Mutations in an antibody Fv directed at a Streptomyces DUF5133 protein

The target is a DUF5133 domain-containing protein from Streptomyces, or possibly one domain of it: MLVPDPKVVRQLLTRYATLRIAHAEQETPQTARGLTEVSDALCTLMGESRILDAITAADEVLLAASRTARARTGRVPDTGEEHSLSLAV

The starting binder is an antibody Fv: VH: QVQLVQSEAEVKKPGSSVKVSCKASGGSSSDYGISWVRQAPGQGLEWMGGISMSSGTTNYAQKFQGRVTITADKSTSTAYMELSSLRSEDTAVYYCARGFNLYGGEPWRGMLYWGQGTLVTVSS VL: DIQMTQSPSSLSASVGDRVTITCRASQSITILLNWYQQKPGKAPKLLIYAASILFSGVPSRFSGSGSGTDFTLTISSLQPEDFATYYCQQYRGLPLTFGQGTKVEIK

In silico complex, binder last:
Amino acid sequence: MLVPDPKVVRQLLTRYATLRIAHAEQETPQTARGLTEVSDALCTLMGESRILDAITAADEVLLAASRTARARTGRVPDTGEEHSLSLAV
Amino acid sequence: QVQLVQSEAEVKKPGSSVKVSCKASGGSSSDYGISWVRQAPGQGLEWMGGISMSSGTTNYAQKFQGRVTITADKSTSTAYMELSSLRSEDTAVYYCARGFNLYGGEPWRGMLYWGQGTLVTVSS
Amino acid sequence: DIQMTQSPSSLSASVGDRVTITCRASQSITILLNWYQQKPGKAPKLLIYAASILFSGVPSRFSGSGSGTDFTLTISSLQPEDFATYYCQQYRGLPLTFGQGTKVEIK
Repeated sequence: MLVPDPKVVRQLLTRYATLRIAHAEQETPQTARGLTEVSDALCTLMGESRILDAITAADEVLLAASRTARARTGRVPDTGEEHSLSLAV
Repeated sequence: QVQLVQSEAEVKKPGSSVKVSCKASGGSSSDYGISWVRQAPGQGLEWMGGISMSSGTTNYAQKFQGRVTITADKSTSTAYMELSSLRSEDTAVYYCARGFNLYGGEPWRGMLYWGQGTLVTVSS
Repeated sequence: DIQMTQSPSSLSASVGDRVTITCRASQSITILLNWYQQKPGKAPKLLIYAASILFSGVPSRFSGSGSGTDFTLTISSLQPEDFATYYCQQYRGLPLTFGQGTKVEIK
């Protein structure tokens, strides 16, 4: 995907963060599998081979989209102050 | 279940050093970090530094560089924070915290579980 | 250093009130922000990580939002056990920094 949908990027990043915490609390086959799956999905979506690079790219997409949304509308999103791309999980 | 148990409160004289221990237990993760945060009476929270328990790699807040030393003993799952050249303004509760990093880098950045705190009183 | 500024410094509220606390970063921290609750004489306790994700065991009346520089913690219906001091913390840049805290008191 050449232009990732910021909603999808935010959903995957949120799922990644949730699984990182769950796995850090207790390593299980389920959390390990989930983390692998979301990491692969993030890497595929962002066009990166390493998860840390994918997360960095995802972060940049969300930041850029937030700046563009602010410049265009000036509206405060329901889920946050300035970040039209902030989503609750 | 993750627990962090810290050493007992101490009373110290100016110019001396203090070494606070933090023993981690529970949890199944093999890679975690410990941050040290202090809180002076009636004040907010101040990060002092952190350590990766797996690699022993440390990072210190510049304010404490040269006075603070953070170490780890992997065999006992215990981290230590030593603060030297104590002064009265170092009177505070010192917390350890077990962390994670969302990005998978330094594992002490975000703090999941906190120890009970160790009061260090510096007085003549 | 990335400075974290909380607002307000303190507030008085009644049980059942909706409470909103804000935290502003001096530069973008993306979503790398945690919220902590601290009761007198106790260690801080994690409520929200990654700006908006509820930590295990935290009641659903707590929610977080924001990314970049502006962040909000909301308690939808204040309970007696929620009277405490709340801190935000960024973990994007070093040194790690906290907001100055917001004390929530009984009216």

The site is largely helical. One stretch, from Arg10 to Glu25, presents Ala17, Ile21 and Ala24 among polar residues, and another places Asp59 near Ile55, Leu62 and Leu63. Loop residues, notably Glu81 to Leu87 and Val89, complete the surface. Target residues carry no prefix, while binder residues are marked H: or L: for the heavy or light chain and numbered sequentially along each. All structures and outcomes here are computed predictions that have not been tested experimentally.

Per the prediction, L:Thr30Lys appears to compromise binding relative to the starting design. Neither Fv can be placed reliably on the target, so contacts cannot explain the cost of this CDR-L1 lysine.

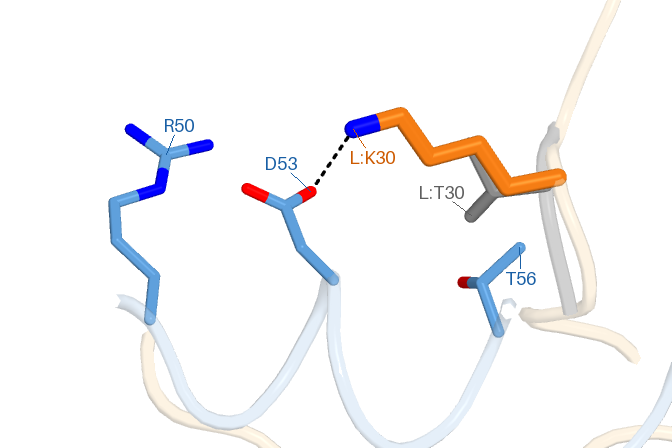
L:Thr30Lys near target Arg50, Asp53 and Thr56, with the earlier binder overlaid on the mutant's pose, the old side chain gray, the new one orange and target residues blue. Throughout, dashed lines are the polar contacts of just the one model drawn; the discussion ignores those that don't recur across predictions.

The H:Ser30Tyr, L:Ser28Leu, L:Thr30Ile and L:Tyr49Lys mutations together lower predicted affinity. They enlarge small polar residues in CDR-H1 and CDR-L1 and put a charge in the light-chain framework, but the binding mode remains uncertain.

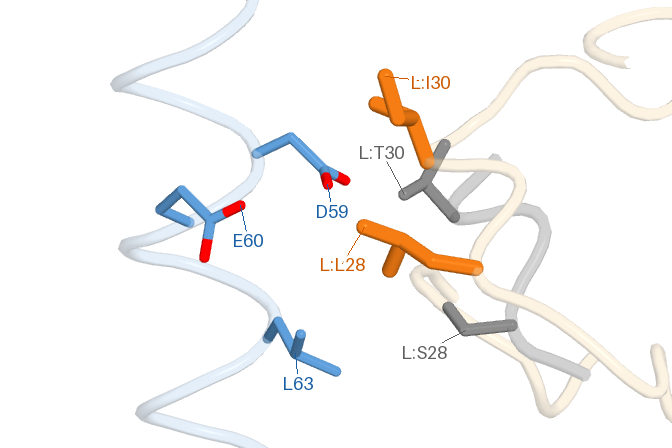
L:Thr30Ile and L:Ser28Leu with target Asp59, Glu60 and Leu63.

Once H:Leu102Ala and L:Ile53Leu are introduced, the Fv is predicted to be neither a tighter nor a weaker binder. This mutant does adopt a defined pose, with H:Ala102 of CDR-H3 against Ala17 and L:Leu53 of CDR-L2 against Thr14, but the starting design is kept.

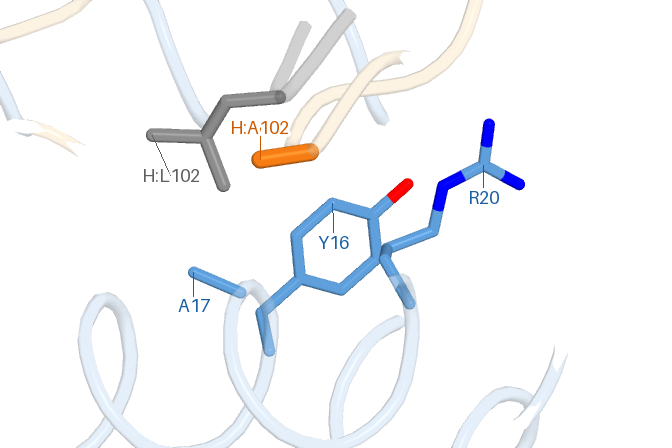
H:Leu102Ala with target Tyr16, Ala17 and Arg20.

From what the model says, H:Phe100Arg with H:Leu102Tyr likely diminishes binding. Both make hydrophobic CDR-H3 positions more polar, though no dependable pose shows whether that is the cause.

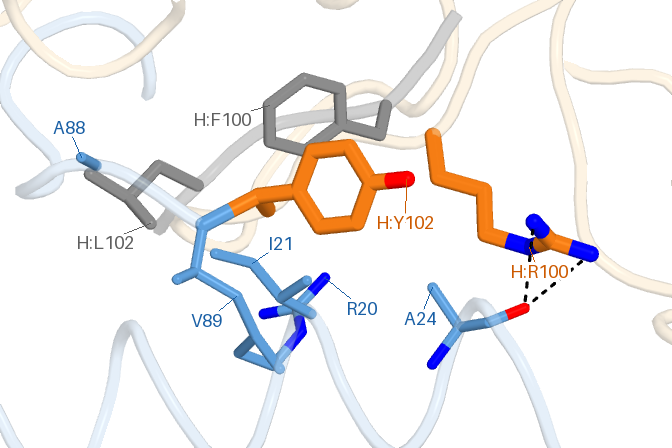
H:Leu102Tyr and H:Phe100Arg near target Arg20, Ile21, Ala24 and Val89, with the earlier binder overlaid on the mutant's pose.

According to the prediction, H:Phe100Ser, L:Leu32Met, L:Phe55Tyr and L:Tyr91Asn make the binder worse at holding the target. Each CDR3 trades an aromatic ring for a small polar group. Placement is again unresolved, and the start remains the best design so far.

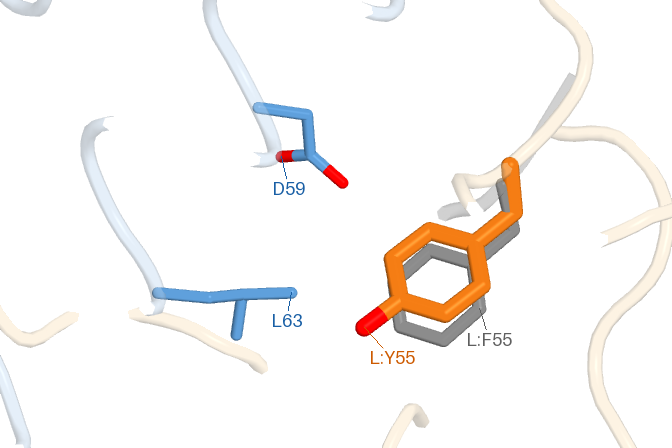
L:Phe55Tyr near target Asp59 and Leu63, with the earlier binder overlaid on the mutant's pose.

Per the model, H:Phe100Val, H:Glu106Ala, L:Leu32Met and L:Phe55Tyr appear to boost binding greatly. A defined interface emerges, in which H:Val100 packs against Arg20, Ile21 and Ala24, and L:Met32 against Asp59. In CDR-L2, L:Tyr55 lies on Ile21 and Glu25 and hydrogen-bonds to the latter, while H:Ala106 has no stable partner. A compact hydrophobic valine plausibly fits this helix face, and a tyrosine hydroxyl suits a carboxylate. The preceding mutant shares both light-chain mutations, so they do not guarantee a gain, and no single change can be credited. All four are carried forward.

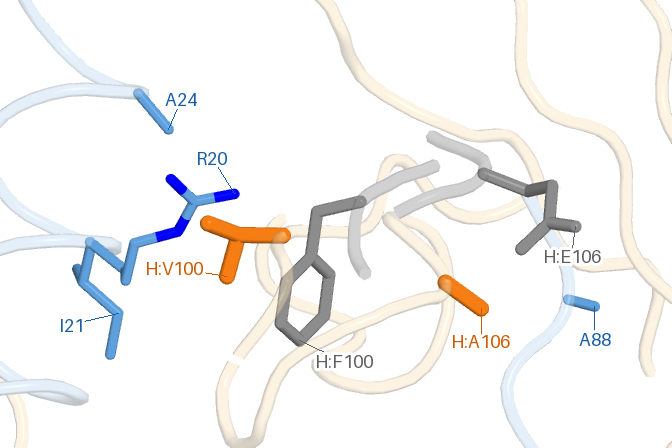
H:Phe100Val and H:Glu106Ala with target Arg20, Ile21, Ala24 and Ala88.

The H:Pro107Ala and H:Gly110Val mutations boost predicted affinity further. Neither original CDR-H3 residue steadily engages the target, nor does the new alanine, but H:Val110 reaches Ile21. Elsewhere, L:Gln27 meets Glu82 and L:Ser28 gains hydrogen bonds to Ser66 and Glu82, while H:Ser28 releases Ala24 and Glu27. Better burial of Ile21, a reshaped loop or both may be responsible. This mutant becomes the best design so far.

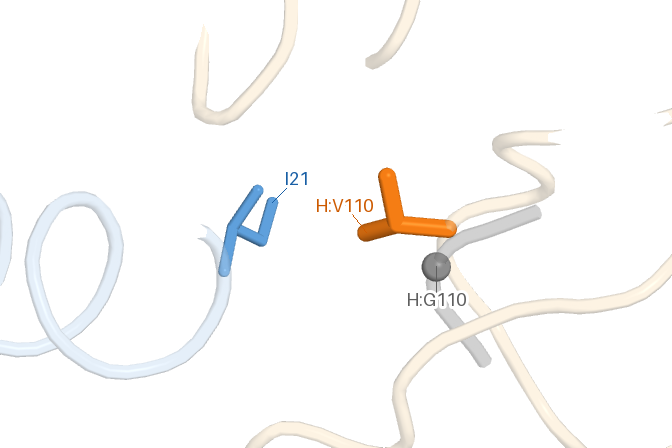
H:Gly110Val with target Ile21.

Once H:Leu102Trp, H:Leu112Lys, L:Ser28Asn and L:Ala50Gln are introduced, the Fv is expected to be a much weaker binder. Beforehand, H:Leu102 covers Ala17, Arg20 and Ile21, H:Leu112 rests on Ile21, L:Ser28 bonds to Ser66 and Glu82, and L:Ala50 grazes Arg10 and Ala17. Afterwards there is no reliable pose, perhaps because larger side chains crowd the helix and lysine brings a charge to Ile21.

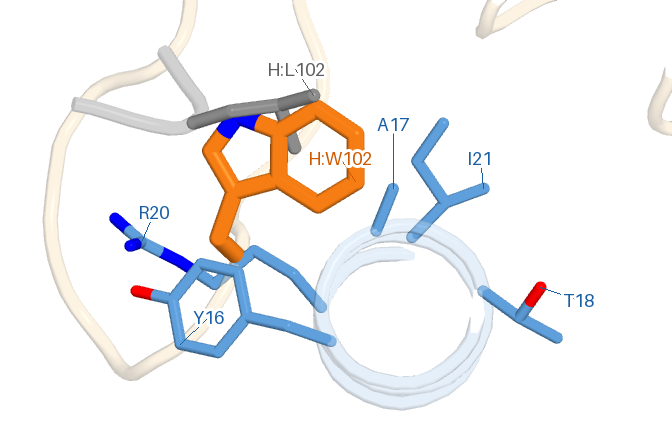
H:Leu102Trp, superimposed on the earlier pose, with target Ala17, Arg20 and Ile21.

The model indicates that H:Tyr103Lys, L:Ser28Arg, L:Tyr49Asp and L:Tyr55Asp likely diminish binding severely. Besides the hydrogen-bonding serine, they remove the rings that H:Tyr103 lays on Ile55 and Leu87, L:Tyr49 on Ala17, Thr18 and Ile21, and L:Tyr55 on Ile21 and Glu25. The mutant has no defined pose. Charged groups probably cover these surfaces poorly, and L:Asp55 could repel Glu25.

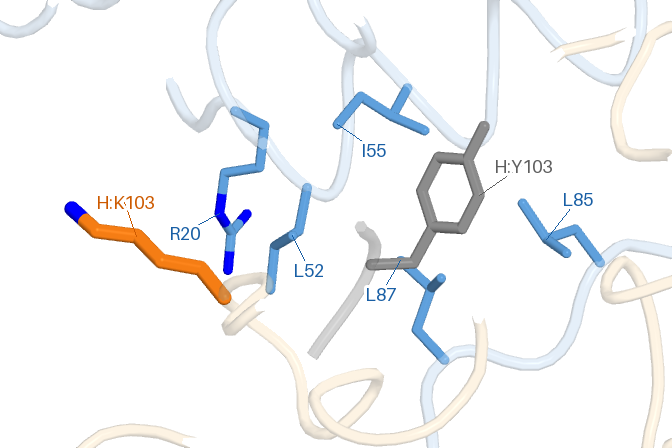
H:Tyr103Lys, superimposed on the earlier pose, with target Arg20, Leu52, Ile55, Leu85 and Leu87.

According to the prediction, L:Ile53Ala makes the binder better at holding the target. The isoleucine packs against Thr14, whereas alanine only brushes Thr14 and Thr18. Contacts form elsewhere, with H:Val100 on Arg20, H:Leu112 on Glu25 and L:Ser28 on Glu82. Removing bulk opposite the threonines may let the rest of the Fv seat more closely. The mutation is carried forward.

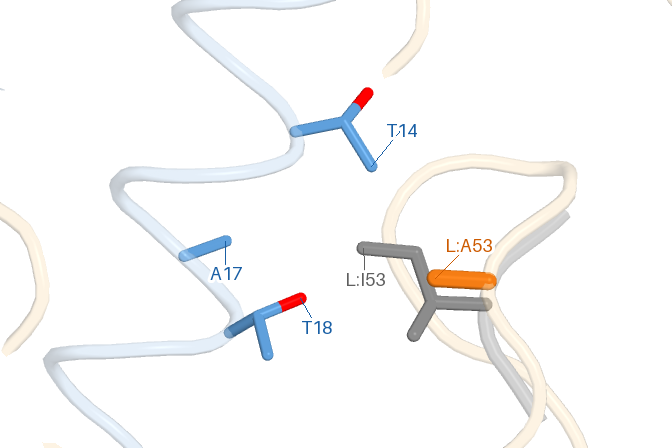
L:Ile53Ala with target Thr14, Ala17 and Thr18.

Per the calculation, L:Met32Lys with L:Tyr55Phe appears to compromise binding. L:Met32, which by now rests on Leu85, gives way to a lysine that forms a salt bridge with Asp59. L:Phe55 retains the ring's packing but cannot hydrogen-bond to Glu25, and packing elsewhere on Glu25, Glu82 and Leu87 is lost. The new charge pair seems not to repay these losses.

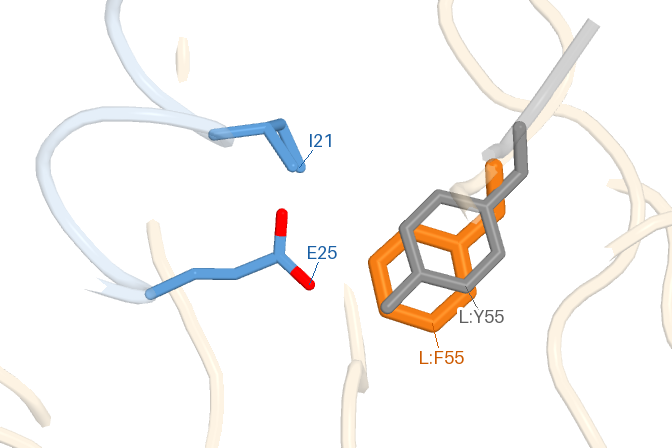
L:Tyr55Phe with target Ile21 and Glu25.

The H:Gly104Val, H:Ala106Asn, L:Thr30Ser and L:Leu94Phe mutations reduce computed affinity. L:Ser30 keeps the hydrogen bond to Asp59 but, lacking threonine's methyl group, leaves Leu62 and Leu63. H:Ala106 and L:Leu94 both contact Val89 in the best design so far, and neither replacement does so steadily. H:Val104 adds only a glancing approach to Leu52. Lost nonpolar packing is a plausible common cause.

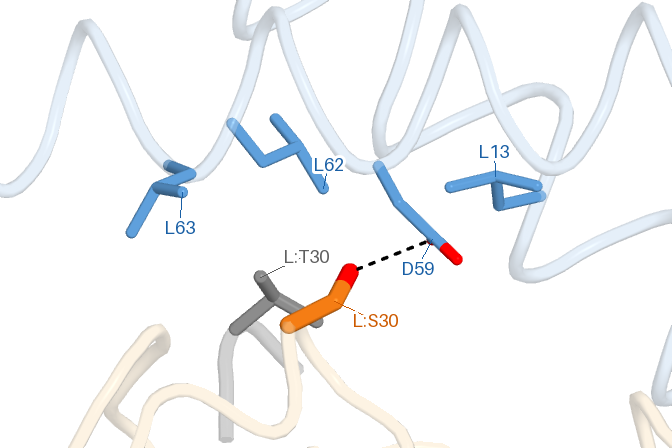
L:Thr30Ser with target Leu13, Asp59, Leu62 and Leu63.

With H:Ser29Phe, H:Arg98Ile, H:Tyr103Glu and L:Ser28Lys introduced, modelled binding is neither tighter nor weaker. H:Phe29 packs against Ala24 and Glu25, where serine only skims Glu27. However, H:Ile98 drops a marginal contact with Ala24, and H:Glu103 gives up the tyrosine's packing on Ile55 and Leu87. L:Lys28 exchanges Glu82 for Leu63 and Ser66, close to the like charges of Arg67 and Arg70. Gains and losses may cancel, and the mutant is not retained.

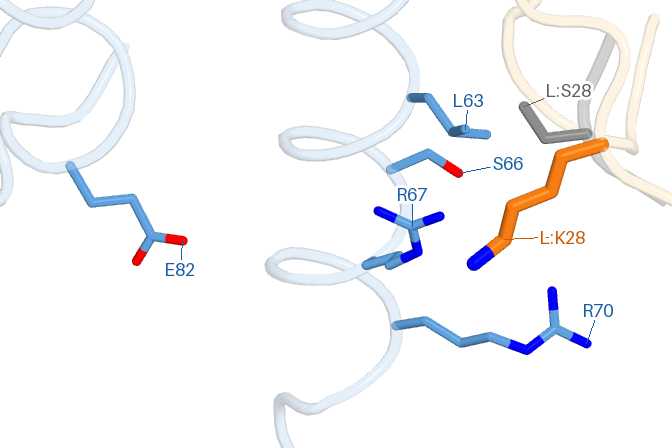
L:Ser28Lys with target Leu63, Ser66, Arg67, Arg70 and Glu82.

From what the model says, L:Ile31Tyr with L:Arg92Leu likely diminishes binding. L:Tyr31 keeps contact with Arg10 and Leu62 and adds Leu13. In CDR-L3, L:Leu92 still meets Leu85 but loses the arginine's salt bridge to Asp59 and hydrogen bond to the His83 backbone. That polar loss is the likelier cause, although the pair is not separated.

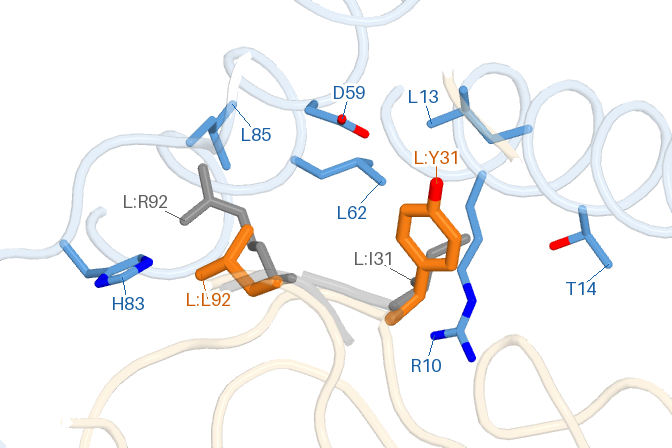
L:Ile31Tyr and L:Arg92Leu with target Arg10, Leu13, Asp59, Leu62, His83 and Leu85.

According to the prediction, H:Arg109Lys, L:Ser28Asp, L:Tyr55Phe and L:Arg92Ser make the binder far worse at holding the target. The original residues engage the Ser86 backbone, Glu82, Glu25 and Asp59, respectively, and the mutant cannot be placed with confidence. Disrupting several polar anchors while setting an acid beside Glu82 could account for this.

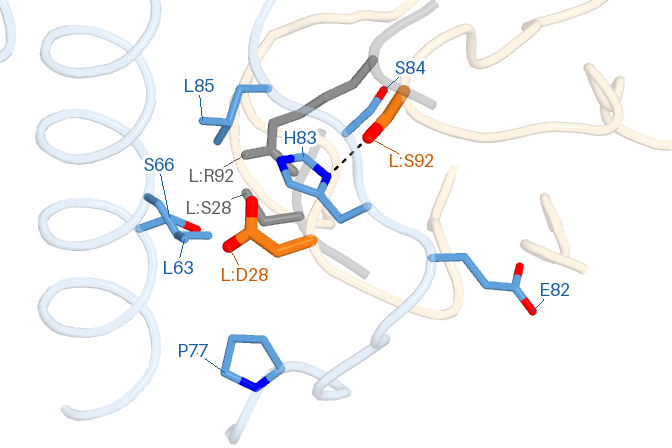
L:Arg92Ser and L:Ser28Asp with target Leu63, Ser66, Glu82, His83 and Leu85.

Per the model, H:Gly99Ala appears to be neutral. Neither residue at this CDR-H3 position holds a contact with the target. H:Val100 slips off Arg20 and H:Tyr103 off Leu87, which suggests that those contacts alone matter little. The glycine is kept.

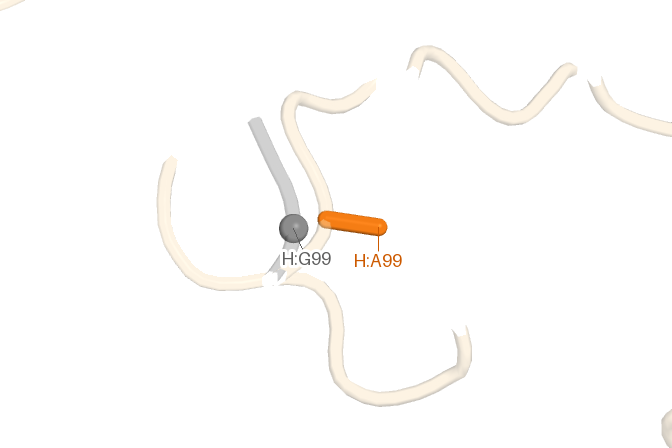
H:Gly99Ala, with no target residue near enough to be drawn.

The L:Tyr49Leu and L:Arg92Asn mutations sharply compromise predicted affinity. L:Leu49 still covers Ala17 and Ile21 but loses the tyrosine's packing and hydrogen bond at Thr18. The shorter, neutral L:Asn92 leaves Asp59 and Leu85 and scarcely reaches His83. Loosening both helical stretches at once may explain the size of the drop.

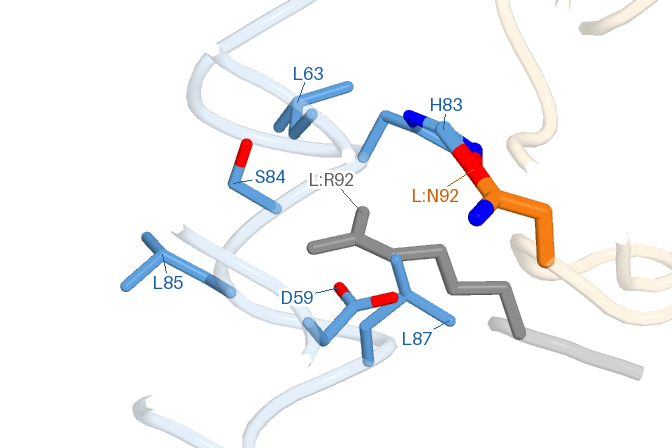
L:Arg92Asn with target Asp59, His83, Leu85 and Leu87.

The best design overall carries H:Phe100Val, H:Glu106Ala, H:Pro107Ala, H:Gly110Val, L:Leu32Met, L:Ile53Ala and L:Phe55Tyr. It has a confidently modelled interface and is predicted to bind far better than the start. Its sequence is: VH: QVQLVQSEAEVKKPGSSVKVSCKASGGSSSDYGISWVRQAPGQGLEWMGGISMSSGTTNYAQKFQGRVTITADKSTSTAYMELSSLRSEDTAVYYCARGVNLYGGAAWRVMLYWGQGTLVTVSS VL: DIQMTQSPSSLSASVGDRVTITCRASQSITIMLNWYQQKPGKAPKLLIYAASALYSGVPSRFSGSGSGTDFTLTISSLQPEDFATYYCQQYRGLPLTFGQGTKVEIK

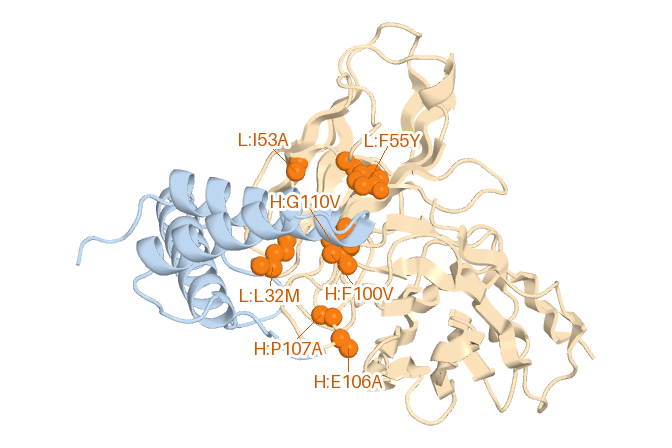
The final complex, with the target pale blue, the binder pale orange and side chains that differ from the start as orange spheres.

The predictions favor a binder that covers the helix face around Ala17, Ile21 and Ala24 with medium-sized aliphatic side chains, here H:Val100, H:Leu102 and H:Leu112. Beside them, L:Tyr49 and L:Tyr55 combine ring packing with hydrogen bonds to Thr18 and Glu25. A small residue is preferred at L:53, the only gain traced to a single mutation. H:Val110 arrives with a gain too, but its Ile21 contact does not persist in the final model.

Around Asp59, the favored residues pair polar bonding with nonpolar contact: L:Thr30 also covers Leu62 and Leu63, and the long, cationic L:Arg92 also reaches His83 and Leu85. The target's C-terminal loop takes nonpolar partners, with L:Met32 on Leu85 and H:Ala106 and L:Leu94 on Val89. The predictions disfavor added charge or very bulky groups against Ala17 and Ile21, replacement of L:Tyr49 or L:Tyr55, and shorter neutral residues in place of L:Arg92, although these cautions rest on mutants that combine several changes.